# Mutations in a minibinder against a bacterial toxin

The target is a bacterial toxin, with the sequence: MAGYNLSSKAAADLESIYEYTILQFGLEQARGYLFGLHERFQALAAHPTQGRRADELAPGLRRVEYQSHIVFYISMDNGIRIVRVLHQRMDVTRHL

Starting minibinder: SQVIEDVGGIEVIYHVVEDEDPNAPEARVLFFFRDRQGEPVVIIKRMLEDQPDEFIRQVYEQIQ

The predicted pose of the binder on its target:
């Protein structure tokens, strides 16, 4: 089964999103949001070409939107690697 | 790295992600599973990579 792995920065991004969402909206909402991201990552791993190409930012990079965030990832032999998960209002060139 | 484990009949997916700082001994571990009622559970914590008994026990308790 195809899977995903996380860069160190992507794992930190997810932790920050979880903490922020807990504080703003509570644990139940935060669990739903993070689990939804997890499910999206699994779906992307099964079909890595779903995201738009973002080669202008980095070779092989793709992106997809999930609610208020943009997921940046690259294809791997048996899935994908999540590079970053950034809020849609962030300056991508500064944070990649 | 992604790991898939069966814990008490529940599929638990978790990721062990090392810090980029070589002087930081802890890894970030992210757990994703649905409990027996079907509710999503997410656990994100920092732990030393060689503490498998502690995190397995915590996952088992969350499944209940």
């Amino acid at each position: 089964m195809a899977g995903y792995n996380l860069s160190s920065k992507a794992a930190a991004d997810l932790e920050s999103i979880y903490e922020y969402t807990i504080l703003q909206f509570g644990l139940e909402q935060a669990r739903g949001y993070l689990f939804g991201l997890h499910e999206r990552f699994q779906a992307l791993a099964a079909h890595p070409t779903q995201g738009r190409r973002a080669d202008e930012l980095a070779p092989g990079l793709r992106r997809v939107e999930y609610q208020s965030h943009i997921v940046f990832y690259i294809s791997m032999d048996n899935g994908i690697r999540i590079v970053r998960v950034l809020h849609q209002r962030m300056d991508v060139t500064r944070h990649l | 790295s992604q790991v898939i484990e069966d814990v008490g009949g529940i599929e638990v997916i978790y990721h062990v992600v090392e810090d980029e700082d070589p002087n930081a001994p802890e890894a970030r571990v992210l757990f994703f599973f649905r409990d027996r009622q079907g509710e999503p559970v997410v656990i994100i914590k920092r732990m030393l990579e060689d503490q498998p008994d502690e995190f397995i026990r915590q996952v088992y308790e969350q499944i209940q």

All structures and binding changes here are computational predictions, not experimental observations.

## Step 1: F32Q

F32Q, in the binder's third strand, is predicted to be severely damaging. F32 rests against F35 and H38 on a target helix, whereas the glutamine variant has no reliable bound arrangement. A flexible, polar amide is probably a poor substitute for a ring against these two aromatic side chains. The starting design remains the parent sequence.

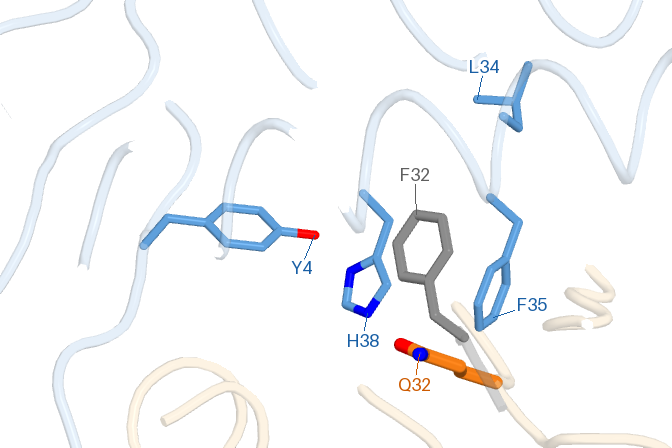
F32Q overlaid on the parent's pose, with the old side chain in gray, the new one in orange and target Y4, L34, F35 and H38 in blue. In every panel, a dashed line is a polar contact in that particular model; the text counts only contacts that most of the models share.

## Step 2: F32R/R34Y

F32R/R34Y ranks far worse than the parent sequence and is dropped. It replaces both the F32 ring and its strand neighbor R34, which touches target F35 and forms a salt bridge with target E39. The variant cannot be placed on the target with confidence. Lost aromatic packing, a lost charge pair or both could be responsible.

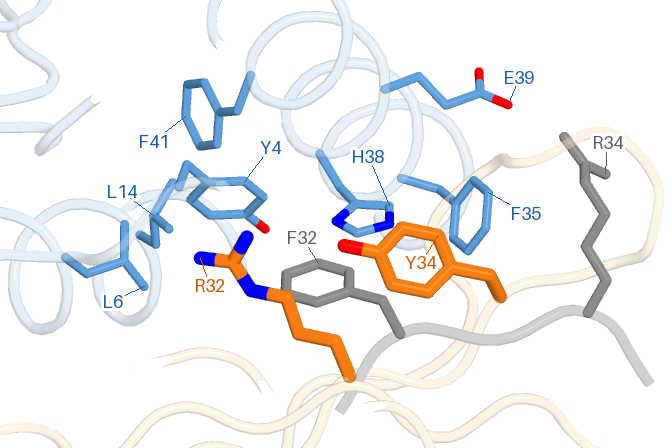
F32R/R34Y superimposed on the parent's pose, near target F35, H38 and E39.

## Step 3: H15F/E49K

H15F/E49K is predicted to boost binding. In the binder's second strand, F15 keeps the histidine's packing against target Y4 and L6 but gives up its hydrogen bond to Y4. Binder Q2 loses its hydrogen bond to the Y4 backbone, and binder E18 and E20 loosen from target S8. Position 49, in the binder's helix, makes no lasting target contact with either side chain.

Phenylalanine may suit the nonpolar patch, or the charge reversal may act indirectly; this step cannot separate the two. Both mutations enter the parent sequence.

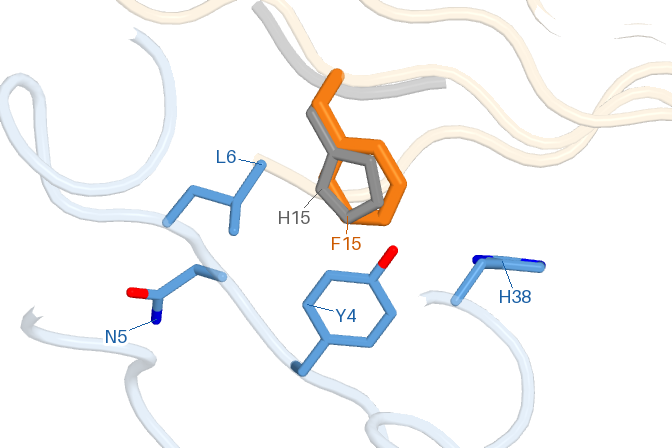
H15F beside target Y4, N5, L6 and H38.

## Step 4: L30M/V42I

L30M/V42I is expected to hurt and is not kept. In the third strand, L30 touches target L6 and L14, while methionine trades L6 for A11. In the fourth, I42 retains valine's contacts with target Y18, R31, L34 and F35, but its backbone no longer hydrogen-bonds to Y18. Binder R28 also loses its packing against target E15, and binder Q62 its hydrogen bond to target R31. The new shapes may disturb a close fit, though neither mutation can be blamed alone.

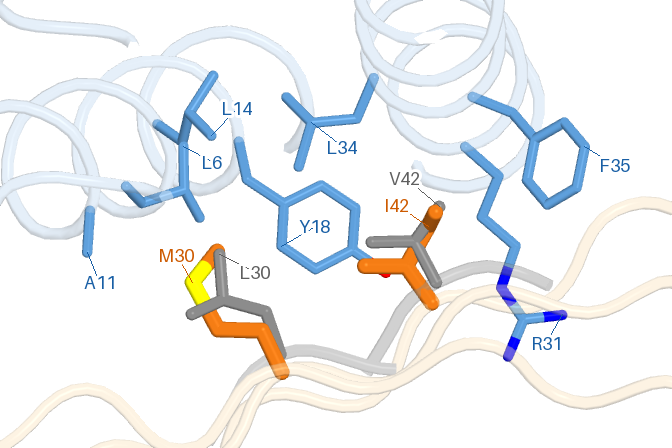
L30M/V42I among target L6, A11, L14, Y18, R31, L34 and F35.

## Step 5: R28V/L30F

R28V/L30F is predicted to diminish binding sharply, so the parent sequence stands. R28, in the third strand, lies along target A11, A12 and E15 and forms a salt bridge with E15; valine merely touches E15. F30 adds target A11 to the leucine's contacts, but binder F15 loses target L6, V17 loses target S8, and R46 loses its own salt bridge to E15. Leaving that glutamate without either positive partner is a plausible cost, and the bulky ring may also displace its neighbors.

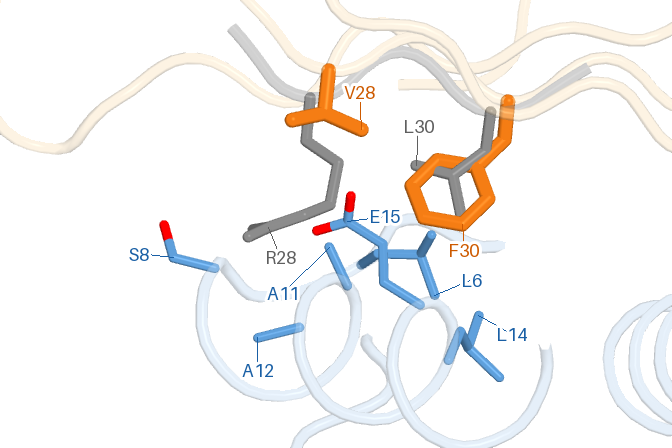
R28V/L30F with target L6, S8, A11, A12, L14 and E15.

## Step 6: F32S

With F32S, the design ranks far worse, and the mutation is discarded. No dependable complex emerges to show what serine touches. Its short, polar side chain probably cannot cover target F35 and H38 as phenylalanine does.

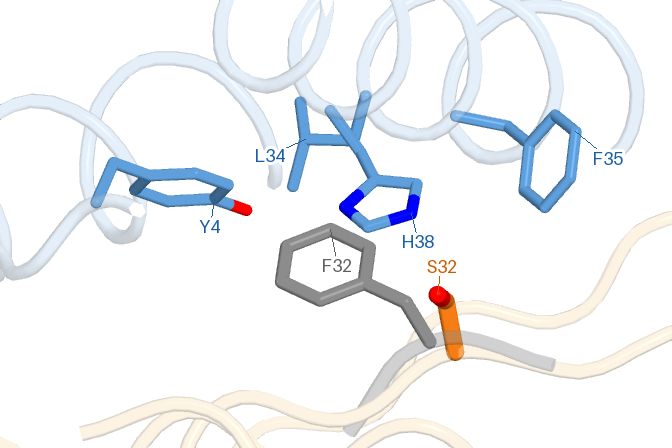
F32S near target Y4, L34, F35 and H38.

## Step 7: F32Y

F32Y is predicted to be tolerated, ranking about level with the parent sequence. Tyrosine sits against target F35 and H38 just as phenylalanine does. Set beside glutamine and serine, this suggests that the ring is what matters and that there is room for a hydroxyl. With no clear gain, F32 stays.

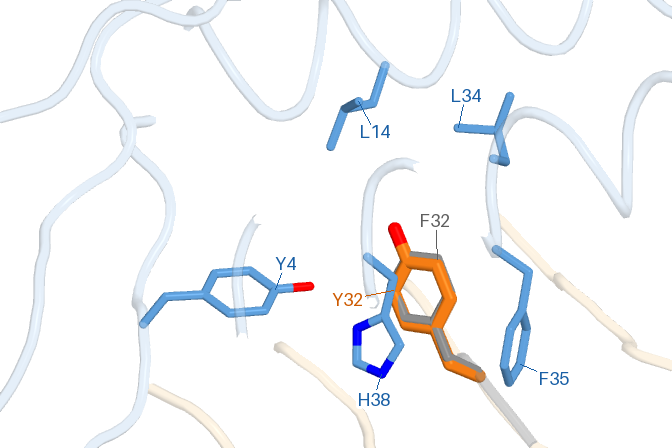
F32Y with target Y4, L14, L34, F35 and H38.

## Step 8: I13V

I13V, in the second strand, leaves the ranking essentially unchanged. Valine still reaches target H38, so isoleucine's extra carbon appears dispensable. Elsewhere, a like-charge approach between binder E39 and target E28 disappears, as does the hydrogen bond from binder Q62 to target R31. The parent sequence keeps I13.

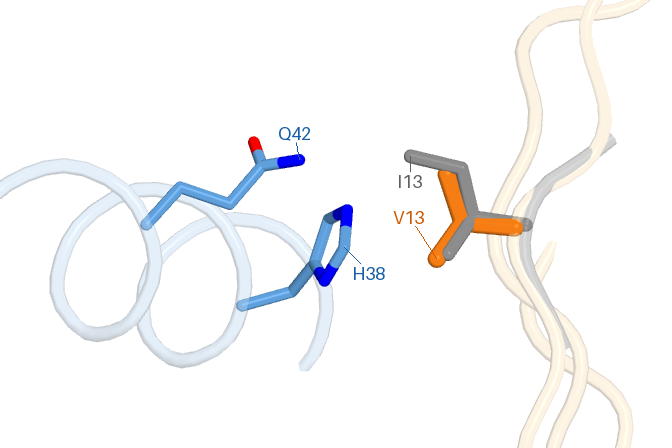
I13V beside target H38 and Q42.

## Step 9: P40V

P40V is expected to hurt badly and is rejected. P40, in the fourth strand, leans on target F35, while the valine variant has no trustworthy placement. Since valine is also nonpolar, the loss may reflect proline's ring shape or its restraint on the backbone.

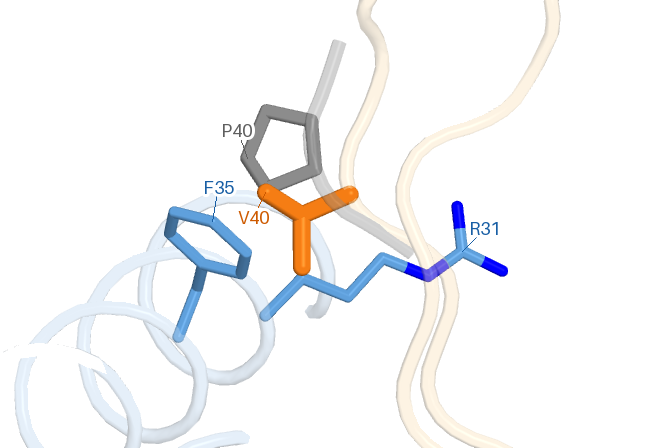
P40V near target R31 and F35.

## Step 10: F15H/E39K

F15H/E39K ranks about the same as the parent sequence. Histidine keeps the packing against target Y4 and L6, and the hydrogen bonds from binder H15 and Q2 to Y4 return. In the fourth strand, K39 removes the like-charge pairing with target E28 but finds no steady partner. These changes look favorable chemically, yet bring no net gain, and neither mutation is carried forward.

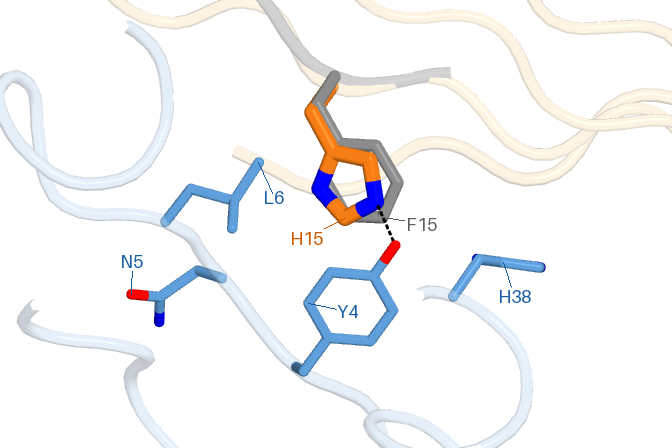
F15H with target Y4, N5, L6 and H38.

## Step 11: L30K

L30K is predicted to be highly damaging. Leucine nestles against target L6 and L14, whereas the lysine variant yields no convincing bound structure. Burying a charge between two leucines is the likely penalty, and L30 is retained.

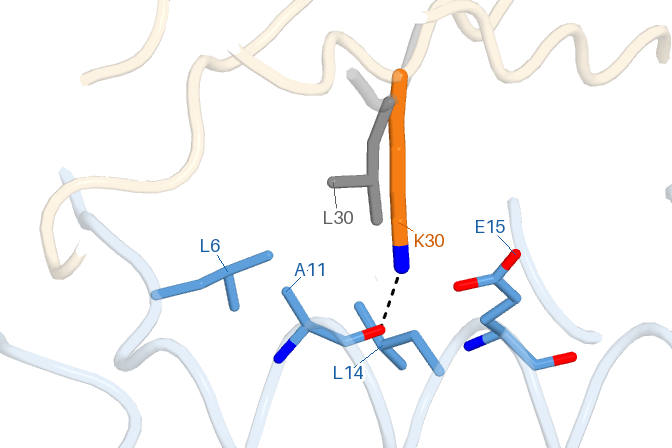
L30K among target L6, A11, L14 and E15.

## Step 12: E20D

E20D, in a binder loop, is expected to make little difference. Glutamate only grazes target S8 and K9, and the shorter aspartate just brushes S8. Trimming such a peripheral side chain while preserving its charge probably costs little. The parent sequence is unchanged.

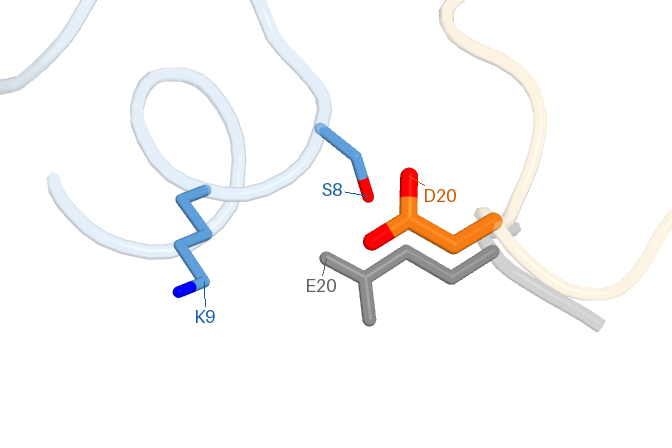
E20D near target S8 and K9.

## Step 13: F15H

F15H alone is predicted to be tolerated, with no clear shift in rank. Either ring lies against target Y4 and L6. Histidine restores the hydrogen bonds from binder positions 15 and 2 to Y4, while binder Q62 loses its bond to target R31.

This variant differs from the start only by E49K, which suggests that the lysine contributes to the gain in step 3, although no contact explains how. F15 stays in the parent sequence.

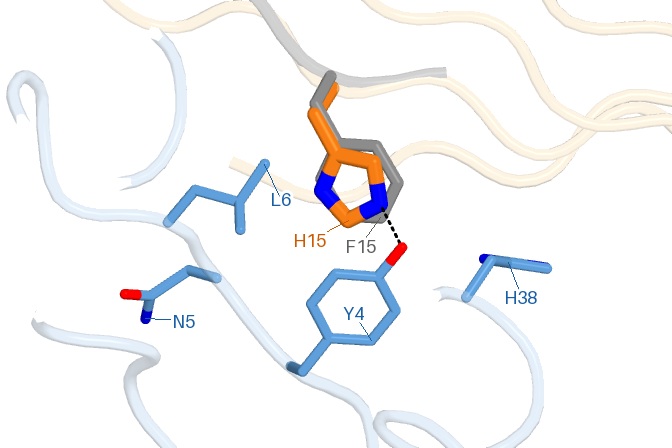
F15H beside target Y4, N5, L6 and H38.

## Step 14: P52A

P52A, in the binder's helix, is predicted to be advantageous. Neither proline nor alanine makes sustained contact with the target here. Elsewhere, binder I44 gains packing against target L14, and the hydrogen bond from binder Q62 to target R31 is lost. Alanine generally suits helices, so it may subtly change how this one supports the binding strands. P52A joins the parent sequence.

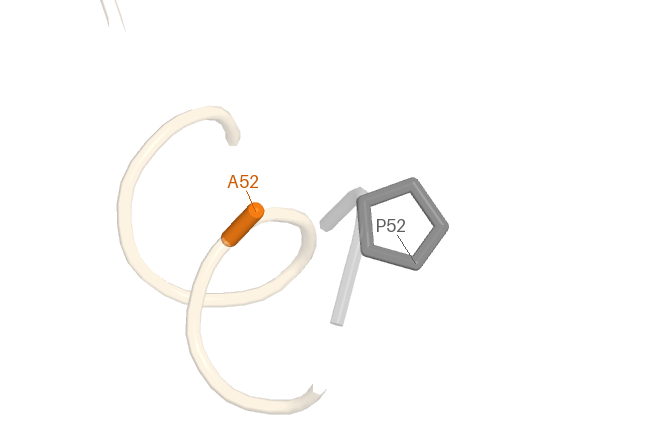
P52A with the old binder overlaid on the new pose and no target residue close enough to draw.

## Step 15: F32N

F32N ranks far below the updated parent sequence and is set aside. In place of the ring's defined packing against target F35 and H38, the binding geometry becomes uncertain. Like glutamine, asparagine probably offers too little nonpolar surface.

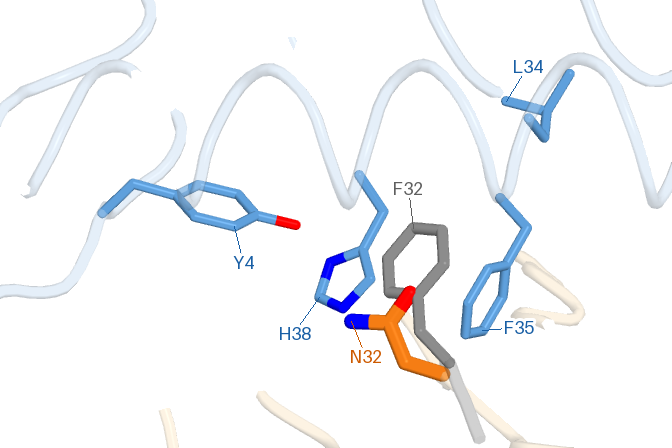
F32N superimposed on the parent's pose, with target Y4, L34, F35 and H38.

## Step 16: F32G

F32G is predicted to diminish binding greatly and is not adopted. Glycine leaves no side chain to meet target F35 and H38, and no credible complex results. It may also loosen the strand, but the missing ring is the simplest explanation shared by all the damaging variants at this position.

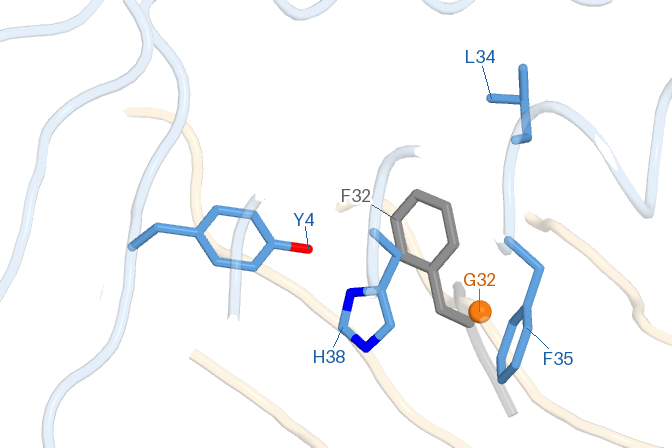
F32G near target Y4, L34, F35 and H38.

## The design with H15F/E49K/P52A

The best design carries H15F/E49K/P52A. It ranks far better than the start, and its interface is predicted with confidence.

Final sequence: SQVIEDVGGIEVIYFVVEDEDPNAPEARVLFFFRDRQGEPVVIIKRMLKDQADEFIRQVYEQIQ

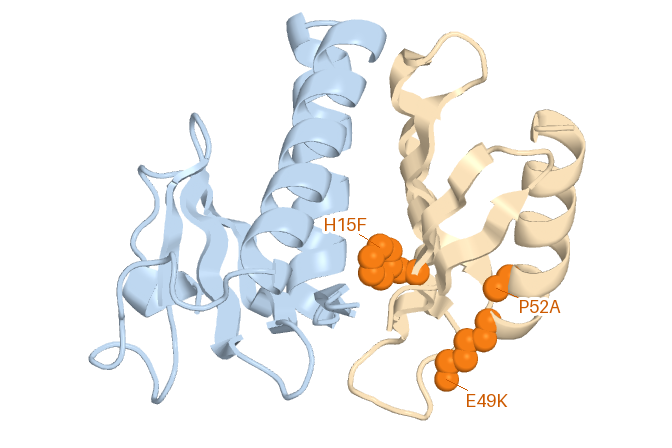
The whole final complex, with the target in pale blue, the binder in pale orange and the side chains changed by H15F/E49K/P52A as orange spheres.

## What this target wants from a binder

The predictions favor a closely fitting, largely nonpolar sheet face. Binder position 32 needs an aromatic ring, phenylalanine or tyrosine, against target F35 and H38, with proline at 40 also meeting F35. Leucine at 30 suits target L6 and L14. Binder V42 and I44 cover target Y18, with a hydrogen bond from the V42 backbone, and V17 covers target L6, S8 and A11.

Arginines meet the target's acidic residues: binder R28 and R34 form salt bridges with target E15 and E39 respectively, and R46 lies against E15. There is more latitude at binder positions 13 (isoleucine or valine), 15 (phenylalanine or histidine) and 20 (glutamate or aspartate). Away from the interface, alanine is favored over proline at 52, and lysine may help at 49.

The predictions argue against non-aromatic polar residues or glycine at 32, lysine at 30 and valine at 40. They also disfavor F32R/R34Y, L30M/V42I and R28V/L30F, though each mutation's share in those pairs is unresolved.